Shaping a nanobody against a DUF2958 protein

Our target is a DUF2958 domain-containing protein from Verrucomicrobiaceae.

Target sequence: MPLIPEHLRRELVLNYRITDVAPHAEVATPDHRPEVRLFTPNANAVWLLTELNPDTNVAFGLGDLGVGSPELGYIDLDELEALAAVEGFEIEVDLEFDTMRRLSEWAERARVAGRIEDW

Starting nanobody, numbered sequentially like the target: QVQLQESGGGLVQAGGSLKLSCTASGLINNIIQMGWFRQIARKKREFVASITISDGGTNYLDSVKGRFIISRDDAKNTLYLQMNSLKPEDTAVYYCAALTYRLDGRLFSLKLYWGQGTQVTVSS

Here is the predicted structure of the unmutated complex.
């Protein structure tokens, strides 16, 4: 069972393709709104994802592993899906997540707070 | 790298108690969650209990709630499972597990480490 529902996955891939073509359009790298929030119900990890490379299954976004250091970066969804298959170390999608804020705004707020906080 | 060593298993009669210990060593500052799993012969490994390192939150398999208590001694880097009111169905090899993270450049990585297991046998 895929971790991310297809309609959300398509939004992430679209954002990736927009970012991928930005050099050809001579524009700055886009600052997307996160489309997907993943969390661990039994730990304090949260990811806010904006892009997904469909060829590698590697996503980009803001990650917070509950250790006081939220960071922008990449995460391999194949690794997350394998971990999510182990009962007790579950990873879930927040199906109610929706935001008007850009990833850079989320990252700055999280840097100041030391964690990803809800807005 | 995280190394996990379990102890405290053994033979006990139904209704008895055991306390399992799991000592973590190595890169332990990157552990975000720990837990206990058990495996009955020829079956897949079953979740028993977990504890979140950051806030101490716990979760339990329904069949062990009220009988098993997970806890952690941060100073000793040791995870415990107090097992009370043991039943023959609790007979299994018990494994300690630790969920770790690593940030390698800008790549987040999660890895699950396992101990060698300790046998618990509950006789009727």
């Amino acid at each position: 069972m895929p971790l991310i529902p297809e309609h959300l996955r398509r939004e992430l891939v679209l954002n990736y393709r927009i970012t991928d073509v930005a050099p050809h359009a001579e524009v700055a790298t886009p600052d997307h709104r996160p489309e997907v929030r993943l969390f661990t119900p039994n730990a304090n990890a949260v990811w806010l994802l904006t892009e997904l490379n469909p060829d590698t299954n590697v996503a980009f976004g803001l990650g917070d592993l509950g250790v006081g250091s939220p960071e922008l970066g990449y995460i391999d969804l194949d690794e997350l899906e394998a971990l999510a298959a182990v009962e007790g170390f579950e990873i879930e999608v927040d199906l109610e997540f929706d935001t008007m804020r850009r990833l850079s705004e989320w990252a700055e707020r999280a840097r100041v707070a030391g964690r990803i906080e809800d807005w | 790298q995280v190394q996990l060593q379990e102890s405290g298993g053994g033979l006990v009669q139904a209704g008895g108690s055991l306390k399992l210990s799991c000592t973590a060593s190595g890169l332990i500052n990157n552990i975000i969650q720990m837990g206990w799993f058990r495996q009955i012969a020829r079956k897949k490994r079953e979740f028993v209990a977990s504890i979140t390192i950051s806030d101490g939150g716990t979760n339990y398999l329904d069949s062990v709630k009220g009988r098993f208590i997970i806890s952690r001694d941060d100073a000793k880097n040791t995870l415990y499972l107090q097992m009370n009111s043991l039943k023959p169905e609790d007979t299994a090899v018990y494994y300690c597990a630790a969920l770790t993270y690593r940030l390698d450049g800008r790549l987040f990585s999660l890895k699950l480490y396992w101990g060698q297991g300790t046998q618990v046998t509950v006789s009727s």

Every structure and outcome here is a model's prediction, and none has been tested at the bench.

1. If Y101S+L110R is made, the binder is predicted to bind worse. In its CDR3 loop, Y101 rests against the target's L65 and V67, whereas serine only grazes L65. Arginine at 110 keeps leucine's contacts with the target's W47 and L83 and adds L80 and E79, but brings a charge into largely greasy surroundings. Either mutation could be responsible, and we keep the starting design.

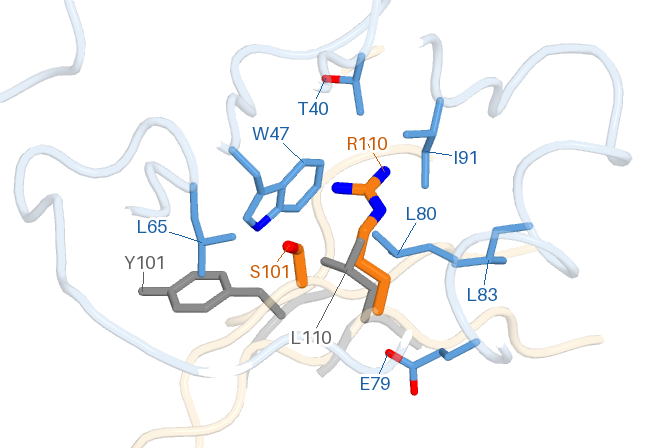
Y101S+L110R near the target's W47, L65, E79 and L83, with old side chains gray, new ones orange and target residues blue. These views use one predicted model apiece and draw its polar contacts as dashes; the description keeps to bonds found in a majority of the models.

2. Here R106G+L107W keeps predicted binding about steady. Glycine gives up arginine's side-chain contacts with the target's Y74 but preserves the hydrogen bond between their backbones. Tryptophan at 107 still leans on Y74 and also reaches the target's V58. Gain and loss may cancel, or both may matter little. The starting design remains the current lead.

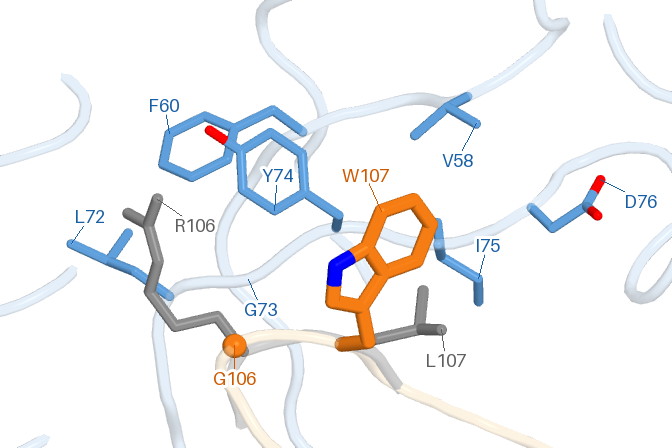
R106G+L107W beside the target's V58 and Y74.

3. The I28T+F108L variant's predicted affinity increases. Position 28, in CDR1, has no lasting target contact either way. At 108, leucine gives up phenylalanine's contacts with the target's G63, E71 and G73, keeping L65, I75 and the backbone bond to Y74. Elsewhere, the binder's S54 and L110 gain hydrogen bonds to the target's G66 and E79. Perhaps the smaller side chain lets the loop settle. This becomes the current lead.

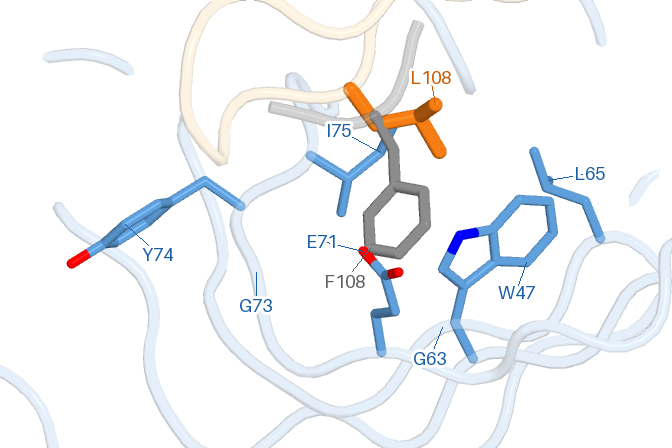
F108L among the target's L65, E71, Y74 and I75.

4. For D55N+L110H, the predicted binding outlook is strongly negative. In CDR2, aspartate hydrogen-bonds to the target's N44, which asparagine only brushes. Histidine at 110 touches the target's L83 but loses W47 and the backbone hydrogen bond to E79. Two separate anchors weaken together, which may explain the size of the drop. We keep neither mutation.

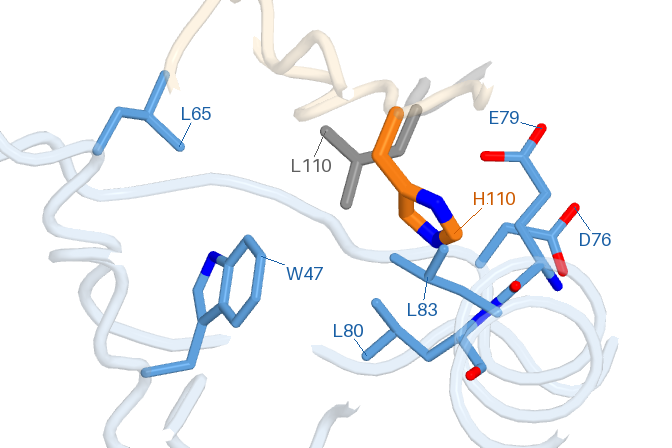
L110H near the target's W47, E79 and L83.

5. With I32F+L103W, the binder is expected to bind more readily. In CDR1, isoleucine hardly reaches the target's L65 and V67, while phenylalanine sits firmly against L65. In CDR3, L103 has no stable contact in the current lead, and tryptophan meets the target's E71. Both larger rings plausibly fill space at the interface, and we carry both forward.

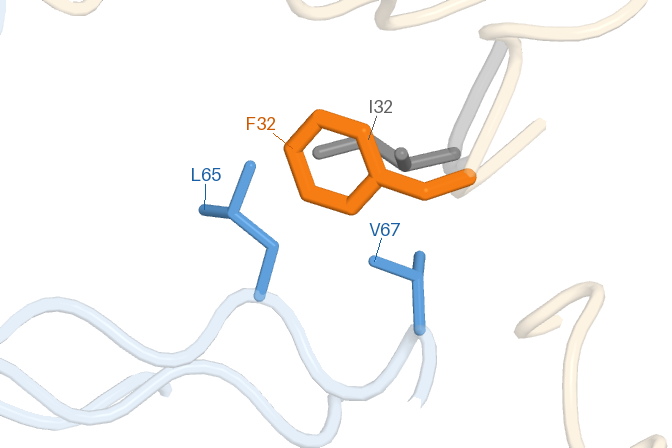
I32F beside the target's L65 and V67.

6. Applied to this binder, L107Y+S109R+L110A is predicted to be beneficial. Tyrosine takes over leucine's contact with the target's Y74. Serine at 109 merely skims the target's E79, but arginine forms salt bridges with both D76 and E79. Alanine at 110 gives up the target's W47 and L65 while keeping its backbone bond to E79. The charge pairing is an appealing explanation, though it isn't isolated. All three join the current lead.

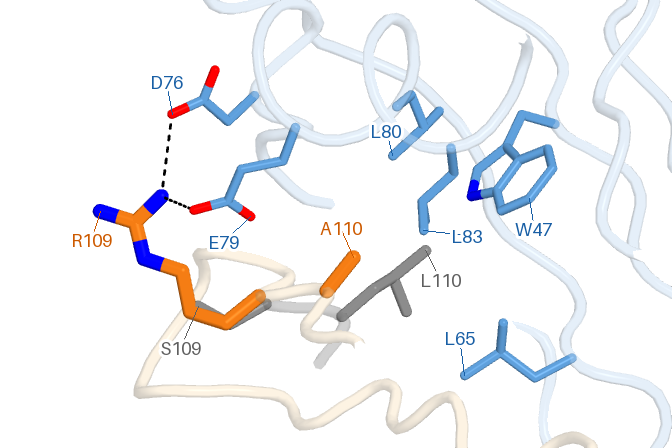
S109R+L110A near the target's W47, D76 and E79.

7. If we make F32Y+W103R+R106G, the binder is expected to bind far worse. Tyrosine at 32 keeps the target's L65 but loses A43 and A45, perhaps because its hydroxyl suits those nonpolar neighbours poorly. Arginine at 103 trades tryptophan's packing against the target's E71 and G73 for a salt bridge to E71 and a hydrogen bond to L72. Glycine at 106 again keeps only the backbone bond to Y74. The new salt bridge doesn't rescue this candidate, and we set it aside.

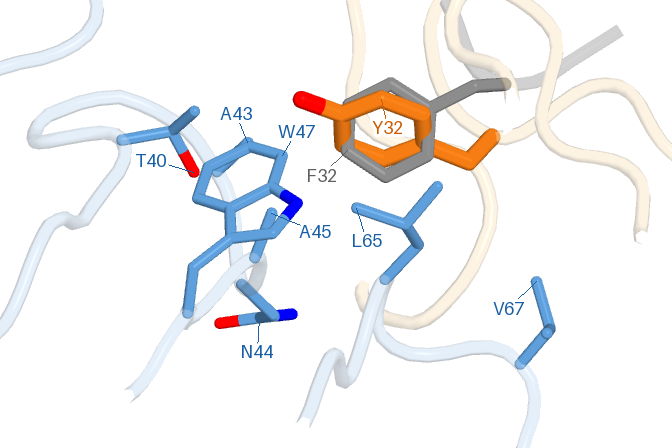
F32Y near the target's A43, A45 and L65.

8. Here W103L+L108F+A110E sharply lowers predicted binding. Leucine at 103 keeps the target's E71 but loses G73. Phenylalanine at 108 spreads across the target's G63, E71 and G73 while leaving W47. Glutamate at 110 loses the backbone bond to the target's E79 and puts a negative charge beside that acid, so repulsion probably contributes. The current lead stays.

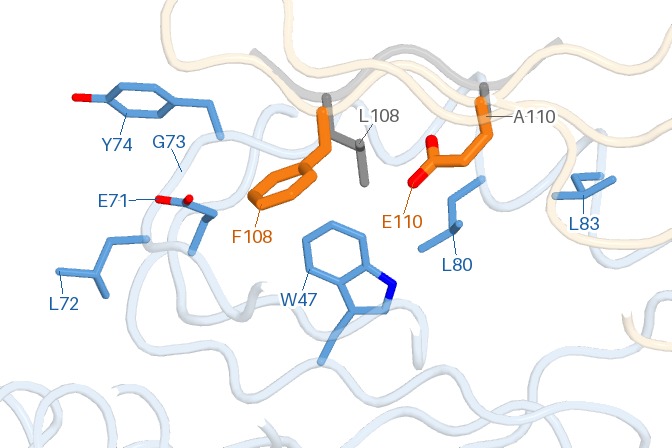
L108F+A110E near the target's W47, E71, G73 and L83.

9. The Y101H+R109Y variant's computed affinity falls steeply. By now, the binder's Y101 lies against the target's W47, L65 and L83. The smaller, more polar histidine keeps L65 and finds V67, but loses the other two. Uncharged tyrosine at 109 cannot replace the salt bridges to the target's D76 and E79. Both losses plausibly count, and neither mutation is kept.

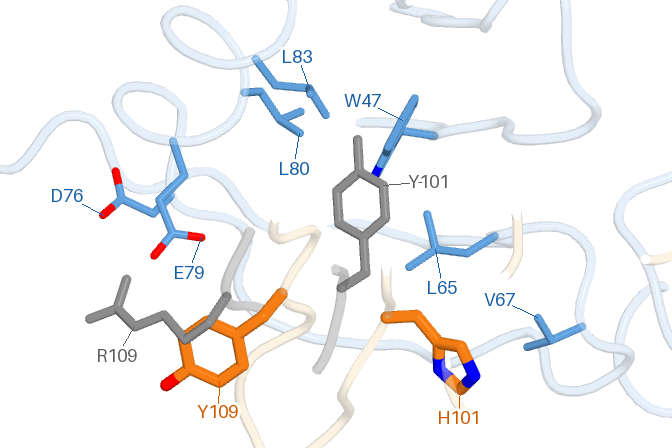
Y101H+R109Y near the target's W47, L65, D76, E79 and L83.

10. For R109N+A110F, the modelled binding outlook is very unfavourable. Asparagine gives up both salt bridges and scarcely reaches the target's E79. Phenylalanine at 110 gains the target's W47, L65, L80 and L83, but the binder's own Y101 loses W47 and L83. This suggests that the two rings compete for the same surface. We stay with the current lead.

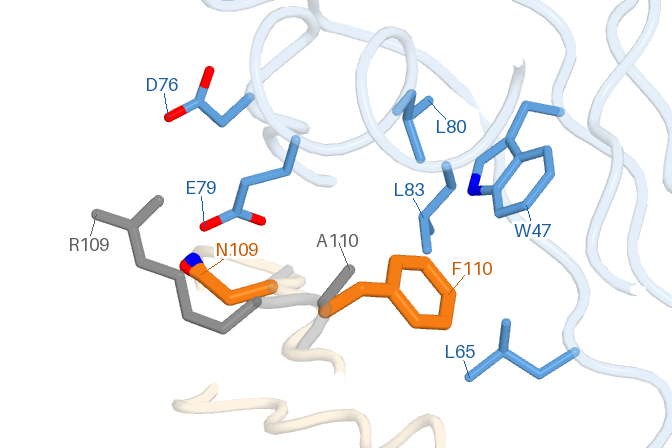
R109N+A110F among the target's W47, D76, E79 and L83.

11. Given W103L+L108F, the binder is predicted to bind less readily. Again, leucine at 103 loses the target's G73, and phenylalanine at 108 exchanges W47 for a broader spread that includes G63, E71 and G73. The binder's D55 also loses its bond to the target's N44. This is candidate 8 without A110E, and the drop is milder, which points to a cost from that glutamate. The pair is dropped.

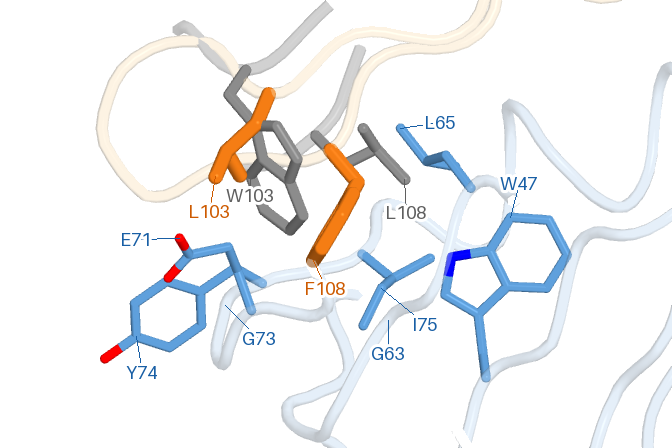
W103L+L108F near the target's W47, E71, G73 and I75.

12. Applied to the current lead, D55E+L108N is predicted to be highly detrimental. The longer glutamate still hydrogen-bonds to the target's N44, so the contacts show no obvious penalty there. Asparagine at 108 replaces leucine's nonpolar contacts with the target's W47 and I75 by a hydrogen bond to W47, probably a poor exchange in a hydrophobic spot. We keep neither.

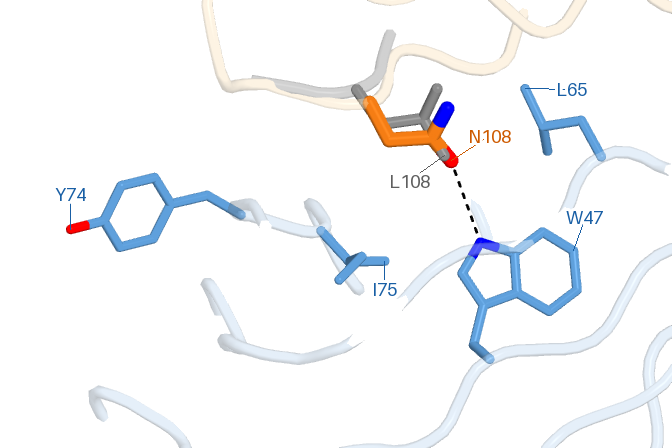
L108N beside the target's W47, Y74 and I75.

13. If L99I+L108N is made, predicted binding is worse. Isoleucine at 99, in CDR3, touches the target's L83 and F89 just as leucine does, while asparagine repeats the exchange we just saw. That makes position 108 the likelier cause. The smaller drop hints that D55E adds a cost in the previous candidate, though neither is tried alone. The current lead holds.

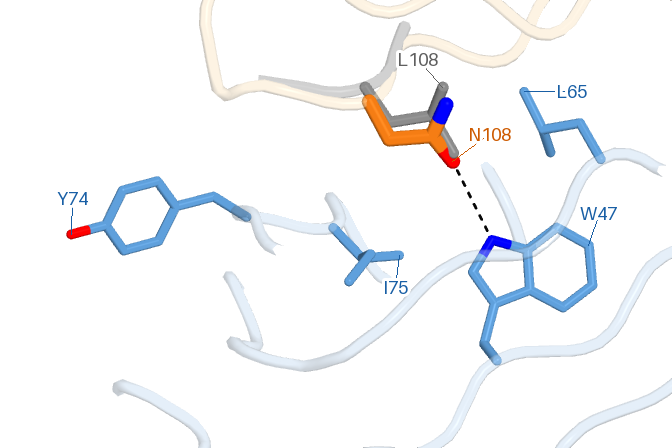
L108N near the target's W47 and I75.

14. Here N59S+L108F lowers expected binding. The binder's N59, in CDR2, hydrogen-bonds to the target's N42, and the shorter serine loses touch. Phenylalanine at 108 keeps the target's W47 and I75 and adds G63, L65 and E71, yet the binder's Q33 and S54 each lose a hydrogen bond. Broader contact at 108 again brings no overall gain, and we discard this candidate.

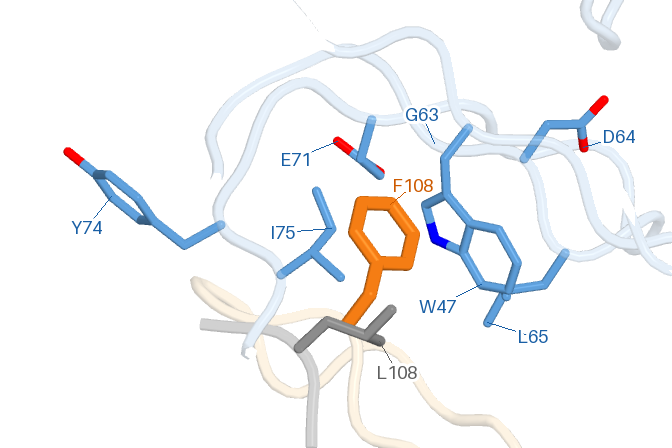
L108F among the target's W47, G63, L65, E71 and I75.

15. The L108V+R109N+A110Q variant's predicted affinity decreases greatly. Valine preserves leucine's contacts, but asparagine at 109 leaves the target altogether. Glutamine at 110 lies against the target's E79, L80 and L83 without the backbone bond, and the binder's Y101 again loses W47 and L83. Missing salt bridges and crowding are both plausible causes. The current lead is unchanged.

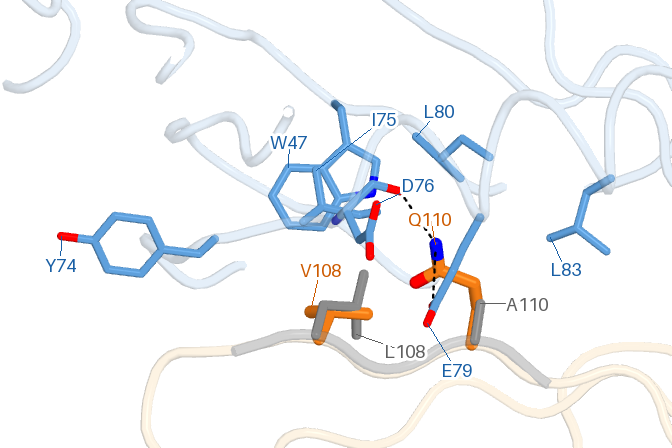
L108V+A110Q near the target's W47, I75, E79 and L83.

The best design overall is candidate 6, carrying I28T+I32F+L103W+L107Y+F108L+S109R+L110A. It is predicted to bind far better than the start, with a confidently modelled interface.

Final sequence: QVQLQESGGGLVQAGGSLKLSCTASGLTNNIFQMGWFRQIARKKREFVASITISDGGTNYLDSVKGRFIISRDDAKNTLYLQMNSLKPEDTAVYYCAALTYRWDGRYLRAKLYWGQGTQVTVSS

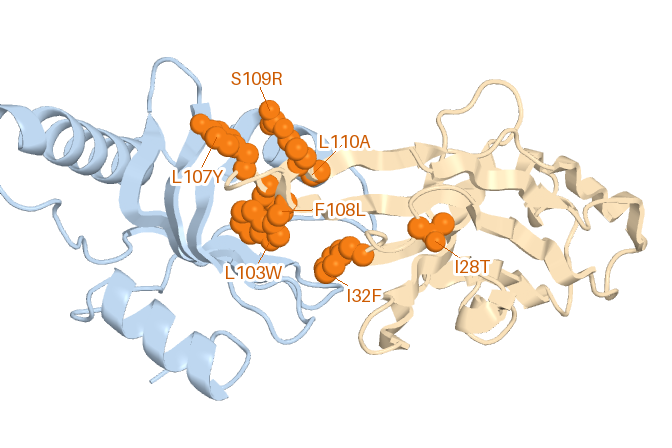
The final complex, with the target pale blue, the binder pale orange and side chains that differ from the start as orange spheres.

So what does this target want? Remembering that mutations always come in groups here, the predictions favor a CDR3 whose backbone bonds to the target's Y74 from positions 106 and 108. They favor leucine at 108 against the target's W47 and I75, arginine at 109 facing D76 and E79, and a small residue at 110, apparently leaving room for the binder's Y101. Aromatic rings suit positions 32, 101 and 103, while 107 accepts several bulky side chains.

Around that loop, the binder's Q33, S54, D55 and N59 supply hydrogen bonds to the target's N42, N44, G66 and G88. The binder's F37, F47, A97, L99 and L112 cover the target's surface from L83 to F89, though this patch is barely varied. The predictions argue against losing the positive charge at 109, adding bulk or an acid at 110, using phenylalanine or asparagine at 108, and trading nonpolar packing for a lone polar bond.